The starting design was a nanobody of 116 residues, modelled against an HPr domain-containing protein from Eubacteriales. Its three binding loops (CDR1 to CDR3) and part of its framework lay across a largely helical face of the target. All structures and outcomes described here were predicted by computation, and none came from an experiment.

Target sequence: MISVKIRIDSVDKVKKFSSIITKENLNCELVEGVYILDAKSIMGIFSLDLTKPIQLNIHSDDKEILNKLQDFIVNE

Starting binder sequence: EVQLVESGGGLVQPGRSLTLSCAASGFTSNIKVMGWYRQAPGKQRELVAAINSRLTDYADSVKGRFTISRDNAKNSIYLQMNSLRPEDTALYYCAALDIHRDLLYWGQGTQVTVSS

Folding the sequences together gives this model.
């Protein structure tokens, strides 16, 4: 499992992120406190506080997926 | 518990406009996002538009024609549907997500029919 922080604080970023997750058929989740949400759900994403970095858990060992998500990853 | 009531559906001619309304009642404090879905006969229910406190999103098929809006004082959302096409014919559902319960609430649906 790969865990990173992402920032998706605009509709454009949300849609680009969602498109990548769907095209790569990734099994991943967004985490806010104790809540774990499916990363493919637009309604779920919109329910989170998008003004802050959000934890993304990717159930894959292929670190090359991080290159495709590079525009969203933050080091905070 | 949250209850959602849609209204505003009907039969309209192609090219015309229609406004859908959805009023939320009950324990709405945990509702951070609401949206509109639609289901045409023989198809799966699809997200049409979503709105939270800052952002809106639309299905590609309705961008530029549909506008979602929110009235926090009335706990209501609206869908302004312009330039309606026969393929917009569907049962339209209001939806709300309770983030704390990971529970999606649904309305009963309101029928929109676009036909000559």
């Amino acid at each position: 499992m790969i865990s990173v922080k992402i920032r998706i604080d605009s509709v454009d970023k949300v849609k680009k992120f969602s498109s990548i997750i769907t095209k790569e058929n990734l099994n991943c989740e967004l985490v806010e406190g104790v809540y774990i949400l499916d990363a493919k759900s637009i309604m779920g994403i919109f329910s989170l506080d998008l003004t802050k970095p959000i934890q993304l858990n990717i159930h894959s060992d292929d670190k090359e997926i991080l290159n495709k998500l590079q525009d969203f990853i933050v080091n905070e | 518990e949250v209850q959602l009531v849609e209204s505003g559906g009907g039969l309209v001619q192609p090219g015309r406009s229609l406004t859908l309304s959805c009023a939320a009642s009950g324990f709405t404090s945990n509702i951070k996002v609401m949206g509109w879905y639609r289901q045409a006969p023989g198809k799966q229910r699809e997200l049409v538009a979503a709105i939270n406190s800052r952002l809106t999103d639309y299905a590609d098929s309705v961008k530029g024609r549909f506008t979602i809006s929110r009235d926090n004082a009335k706990n209501s959302i609206y869908l302004q549907m312009n330039s309606l096409r026969p393929e917009d014919t569907a049962l339209y559902y209001c939806a709300a997500l309770d983030i704390h319960r990971d529970l999606l609430y649904w309305g009963q649906g309101t029928q929109v029919t676009v036909s000559s």

Residues were numbered sequentially along each chain, not by an antibody convention. Binder V33, A50, N52, L55 and D57 surrounded the target's F46, while binder V33, Y37, L47 and L97 covered its M43. Around this hydrophobic patch, binder D57 formed a salt bridge with target K15, and binder H100 hydrogen-bonded to target Y35. Each design was made from the best one so far, the incumbent, and ranked against it.

The variant with D to E at position 57 was predicted to be a far weaker binder than the starting design. In CDR2, the aspartate had rested against target V11 and F46 while pairing with K15. Glutamate kept the charge and added one methylene group, yet the binder could no longer be placed reliably. The longer acid may have fitted poorly, but there were no dependable contacts to show why.

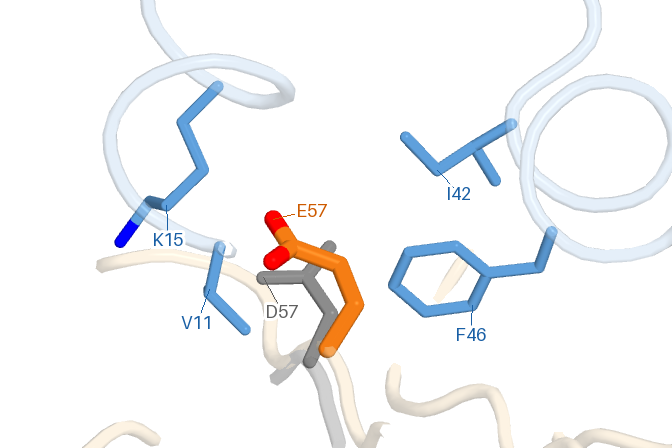
D to E at binder position 57, with the old side chain gray, the new one orange, and target V11, K15, I42 and F46 blue. In every panel, a dashed line is a polar contact in that particular model; only those that persist from model to model count as bonds in the text.

In simulations, the design with K to R at position 32 was predicted to bind more favorably, and it became the incumbent. The CDR1 lysine had only grazed target S47. Arginine lay against that serine, hydrogen-bonded to its backbone and formed a salt bridge with target E32, while binder D102 gained contact with target L37. The broad guanidinium group can engage several partners at once, which probably suited this polar edge.

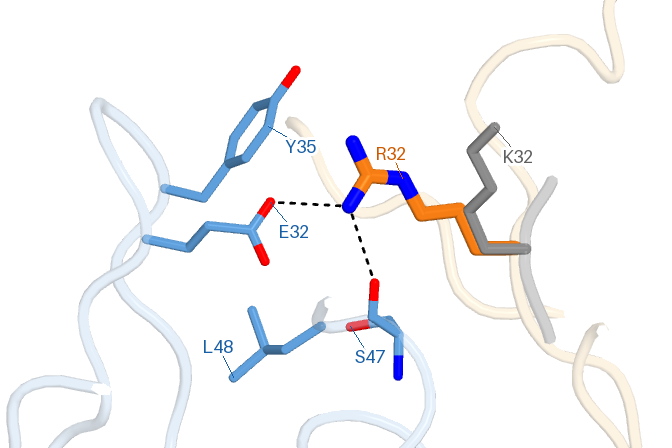
K to R at binder position 32, beside target E32, Y35, S47 and L48.

With R to S at position 32, the modelled complex seemed much more loosely bound, and the arginine stayed. No reliable binding arrangement emerged. Serine is short and uncharged, so it presumably could neither pair with target E32 nor reach the backbone of target S47.

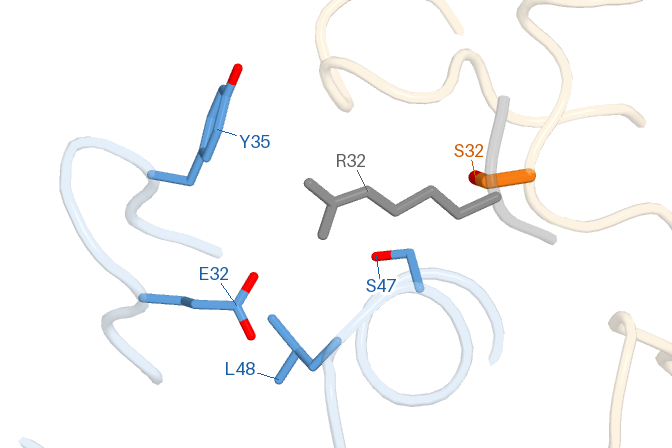
R to S at binder position 32, with target E32, Y35, S47 and L48.

Changing V to I at position 33 and N to Q at position 52 greatly weakened predicted binding. The CDR1 valine had touched target M43, F46 and S47, and the CDR2 asparagine had hydrogen-bonded to the backbone of F46. Each replacement added a carbon close to the target, and the model found no convincing way to seat the binder. Crowding was plausible, although neither change could be blamed alone.

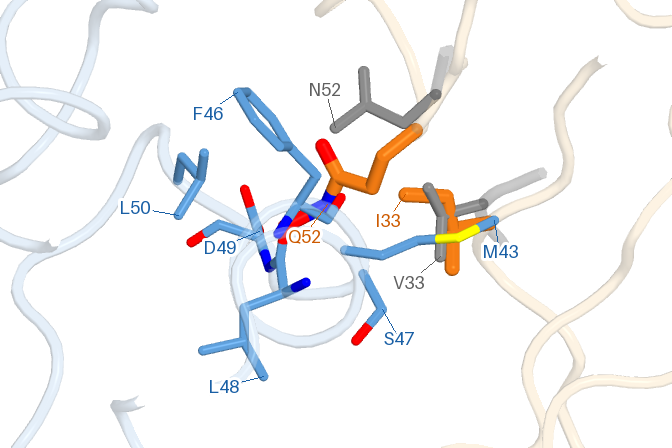
V to I at binder position 33 and N to Q at position 52, near target M43, F46 and S47.

When A to F at position 50 and L to V at position 104 were applied, computed binding fell sharply. The CDR2 alanine had sat against target F46, and the CDR3 leucine against target M43. The binder's placement now became uncertain. A phenyl ring may not have fitted where a methyl group had been, or the shorter valine may have left the methionine less well covered.

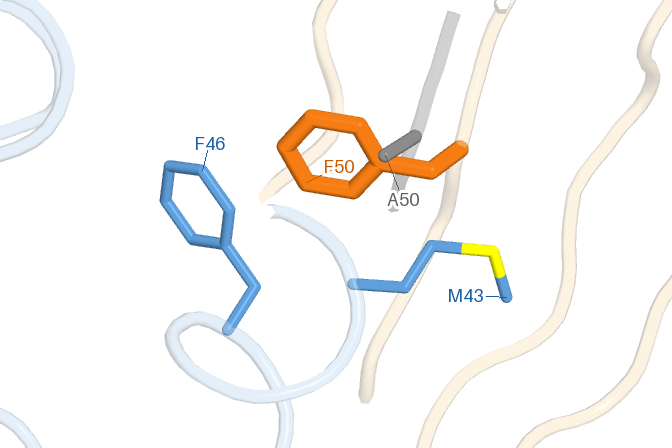
A to F at binder position 50, with target M43 and F46.

The predicted affinity for R to K at position 32 with V to A at position 33 showed no real departure from the incumbent, which was kept. Lysine still touched target S47 but lost arginine's salt bridge and hydrogen bond, and binder D102 left target L37. Alanine preserved valine's contacts with target M43, F46 and S47. Since lysine alone had ranked below arginine, the tie suggested that alanine made up the difference.

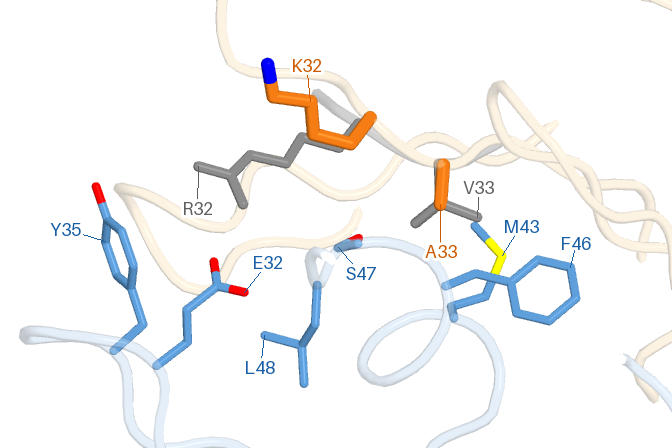
R to K at binder position 32 and V to A at position 33, near target E32, M43, F46 and S47.

The variant with V to A at position 33 and H to R at position 100 was a stronger predicted binder, and both changes were carried forward. Alanine stayed against target F46 and S47 but gave up M43. In CDR3, arginine scarcely reached target Y35, on which histidine had rested, and framework K63 of the binder came near the similarly charged target K15. These contacts did not explain the gain. The preceding tie pointed toward alanine, although that change was never tested alone.

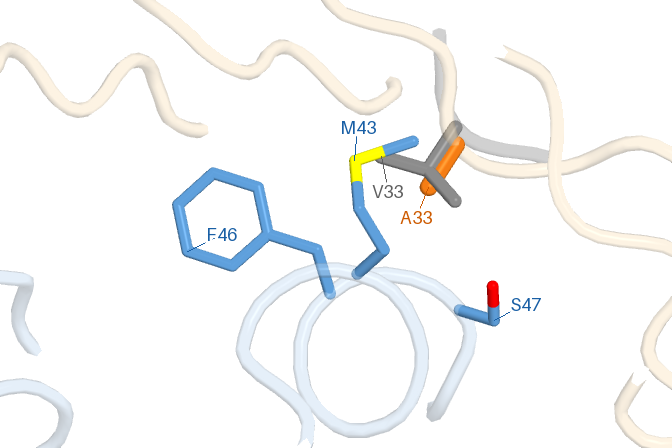
V to A at binder position 33, with target M43, F46 and S47.

In simulations, the design with R to E at position 32 and D to P at position 102 was predicted to bind far less favorably than the incumbent. It had no well-defined position on the target. The first change put an acid where arginine had paired with target E32, inviting repulsion. The second replaced a CDR3 aspartate that had touched target L37 and hydrogen-bonded to the backbone of target D38, and proline could also have distorted the loop. Either might have caused the loss.

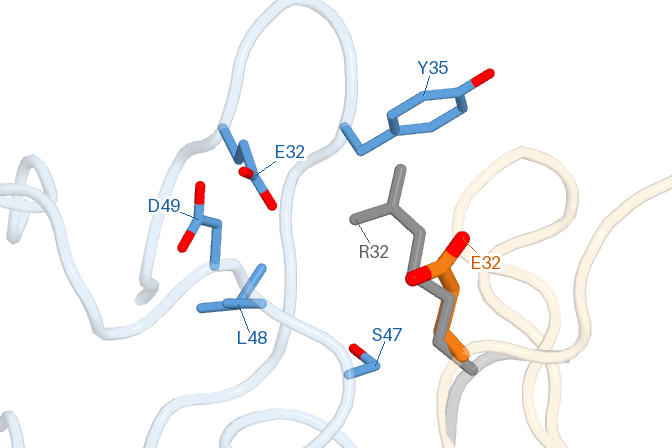
R to E at binder position 32, near target E32, Y35, S47 and D49.

With T to A at position 56, the modelled complex seemed about as tightly bound, so threonine was retained. Both residues lay at the margin of the CDR2 contact, only brushing target V11 and F46. Threonine's hydroxyl and methyl groups apparently contributed little there.

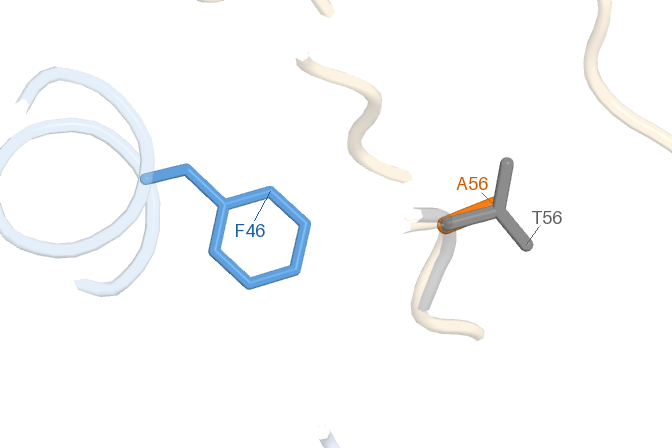
T to A at binder position 56, with target F46.

Changing L to I at position 55 and A to V at position 96 weakened predicted binding. Isoleucine in CDR2 met target V11 and F46 as leucine had, and position 96 in CDR3 remained almost out of reach of target M43. Both new side chains branch close to the backbone and might have strained their loops, but the contacts themselves offered no explanation.

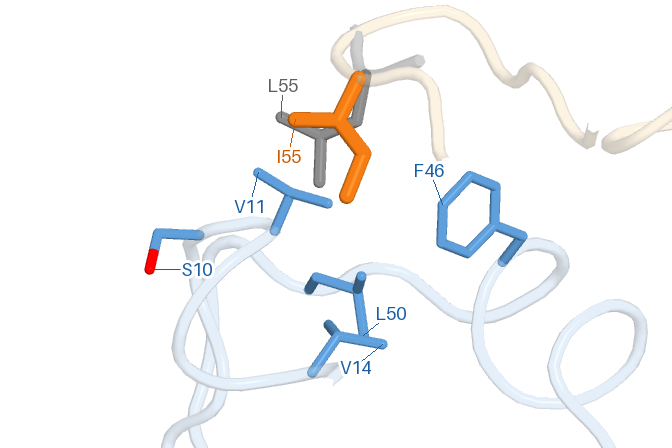
L to I at binder position 55, among target S10, V11, F46 and L50.

When M to D at position 34 and Y to D at position 58 were applied, computed binding went down. Position 34 in CDR1 still hardly met target M43, and position 58 in CDR2 kept its backbone hydrogen bond to target K15. Binder D60 gained a salt bridge with that lysine, binder K63 moved away from it, and binder L47 reached target M43, but binder D102 lost its bond to target D38. These mixed shifts left the cause unclear. The residue at position 34 usually points into a nanobody's core, where a charge could have been costly.

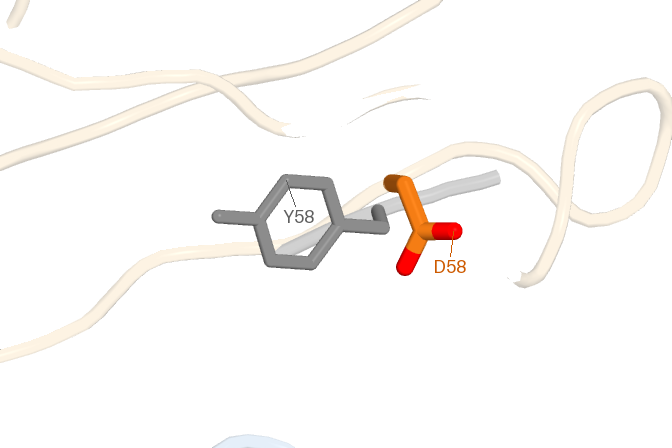
Y to D at binder position 58, with no target residue near enough to be drawn.

The predicted affinity for I to N at position 51 with R to Y at position 54 showed a steep decline from the incumbent. Arginine had leaned on target T51, whereas tyrosine touched both L50 and T51 and hydrogen-bonded to the target backbone at L48 and L50. Binder L55 also reached target S10. Nothing in these added contacts accounted for the decline. Position 51 only skimmed target F46 in either form, so the loss of its hydrophobic side chain may have unsettled CDR2 from within.

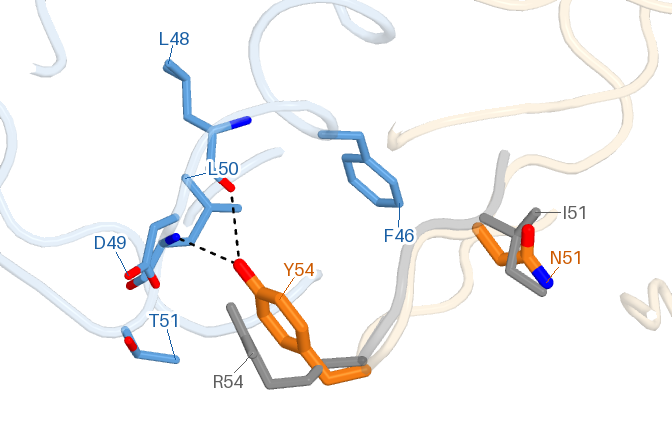
I to N at binder position 51 and R to Y at position 54, near target F46, L48, L50 and T51.

The variant with L to M at position 55 and L to H at position 97 was predicted to be a stronger binder, and it became the incumbent. The flexible methionine kept target V11 and F46 and extended to S10 and L50. In CDR3, histidine kept leucine's contacts with target M43 and G44, added L37 and S47, and hydrogen-bonded to S47. A ring with polar nitrogens seemed well matched to this partly hydrophobic, partly polar surface, though either change could have supplied the gain.

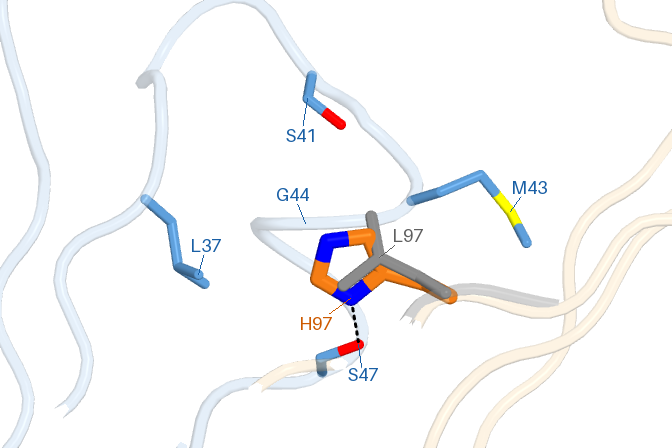
L to H at binder position 97, with target L37, M43, G44 and S47.

In simulations, the design with H to S at position 97 was predicted to bind far less favorably. Serine still hydrogen-bonded to target S47, touched M43 and even added a bond to the M43 backbone. However, it no longer packed against target L37, G44 or S47, and binder I99 also lost contact with L37. Hydrogen bonds apparently could not substitute for the volume of the ring.

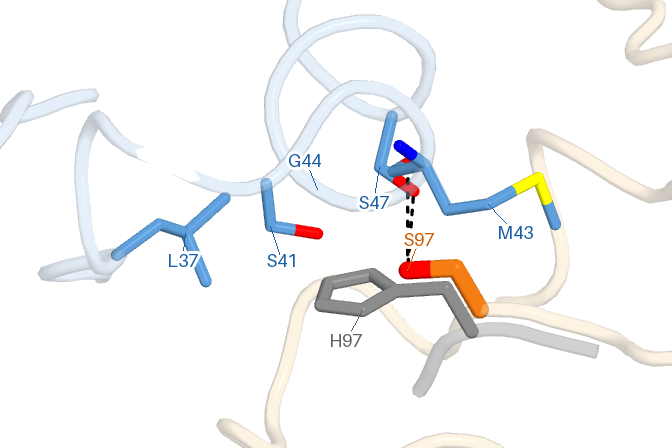
H to S at binder position 97, beside target L37, M43, G44 and S47.

With R to K at position 54 and Y to A at position 58, the modelled complex seemed about as tightly bound, and neither change was kept. Lysine largely withdrew from target T51. Alanine hydrogen-bonded through its backbone to target K15, which the incumbent's tyrosine had only grazed. Binder L47 and I99 picked up target M43 and L48, respectively. Neither original side chain appeared essential, although opposing effects could have cancelled.

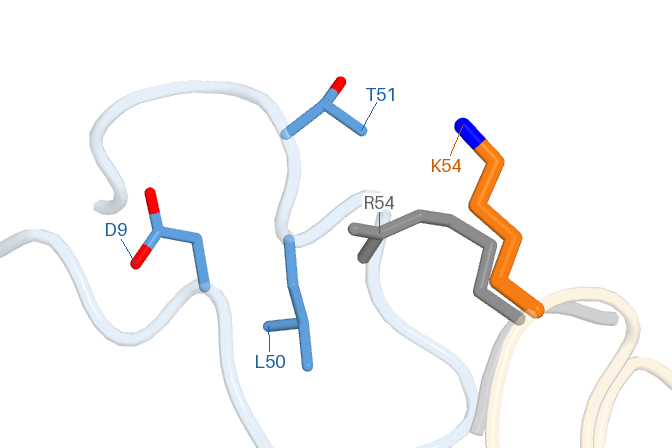
R to K at binder position 54, near target D9, L50 and T51.

Changing M to L at position 55 and H to F at position 97 weakened predicted binding. Leucine gave up target S10 and L50. Phenylalanine covered the same target residues as histidine but could not make its hydrogen bond to S47. The decline could have reflected the missing bond, the shorter reach at position 55, or both.

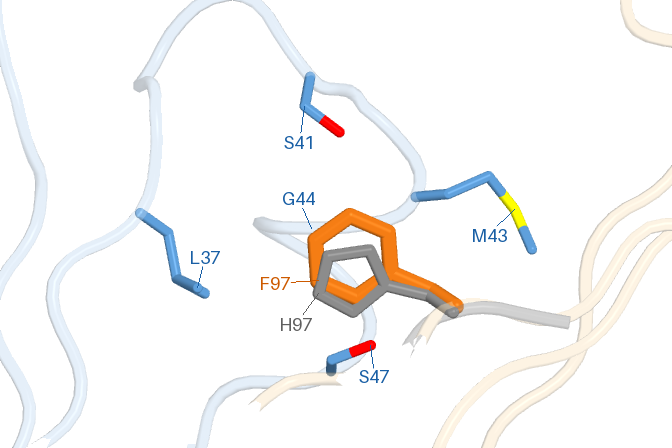
H to F at binder position 97, with target L37, M43, G44 and S47.

When A to L at position 33 was applied, computed binding dropped steeply. Leucine reached target M43 as well as F46, and binder I99 gained target L48. Meanwhile, binder A50 and N52 lost their packing against target F46, and binder L47 lost target I42. The larger side chain probably acted as a wedge, holding its neighbors off the helix.

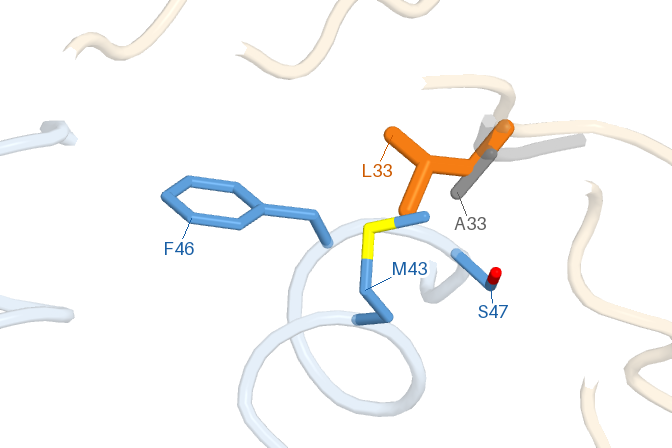
A to L at binder position 33, beside target M43, F46 and S47.

The predicted affinity for M to L at position 55 with D to F at position 57 was about level with the incumbent, which stayed. Leucine again lost target S10 and L50. Phenylalanine gave up target V11 and the salt bridge but lay against target K15, I42 and F46, while binder L47 gained target M43. New hydrophobic contact may have offset the losses, so this salt bridge did not appear indispensable.

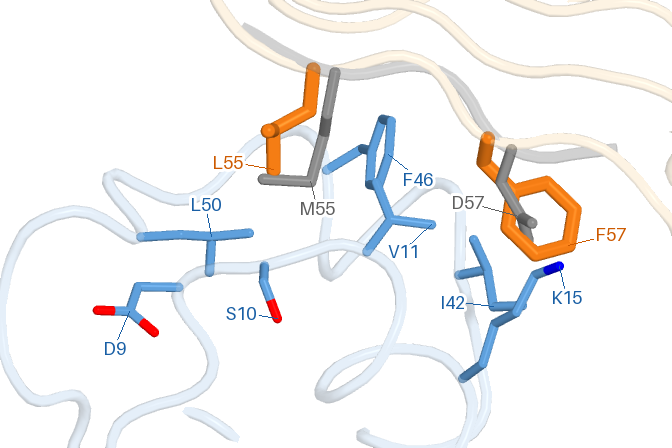
M to L at binder position 55 and D to F at position 57, among target S10, V11, K15, I42, F46 and L50.

The best design of the series carried K to R at position 32, V to A at position 33, L to M at position 55, L to H at position 97 and H to R at position 100. Its predicted binding was far better than that of the start, and its interface was modelled with confidence.

Final binder sequence: EVQLVESGGGLVQPGRSLTLSCAASGFTSNIRAMGWYRQAPGKQRELVAAINSRMTDYADSVKGRFTISRDNAKNSIYLQMNSLRPEDTALYYCAAHDIRRDLLYWGQGTQVTVSS

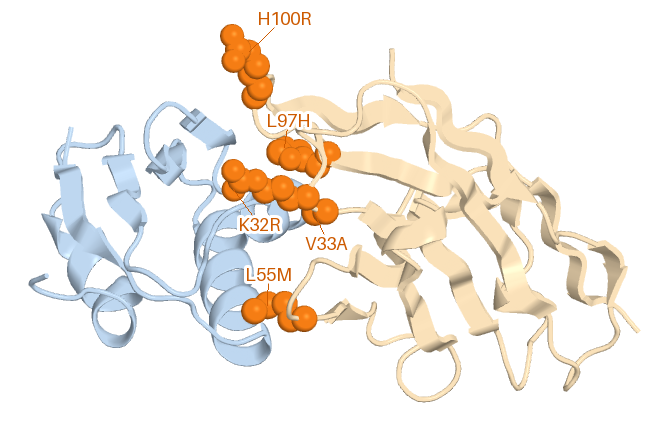
The whole final complex, with the target pale blue, the binder pale orange and the side chains that differ from the start as orange spheres.

The predictions favored a binder that closed snugly over target M43, F46 and S47. At the center, this meant a small alanine at binder position 33, with binder A50 and N52 against the phenylalanine and binder Y37 and L104 against the methionine. Binder position 97 did best with histidine, which offered both bulk and a hydrogen bond. At the edges, the predictions favored arginine at position 32, opposite target E32, and the best design had a flexible methionine at position 55. Position 57 accepted aspartate or, in one pairing, phenylalanine, but not glutamate, while positions 54, 56 and 58 tolerated some trimming.

The predictions argued against extra bulk at binder position 33, a short or acidic residue at 32 and a small residue at 97. Less certainly, because the changes came in pairs, they also disfavored enlarging positions 50 and 52 or making 34 and 51 polar. Added contacts alone were a poor guide, especially when a side chain gained them at its neighbors' expense.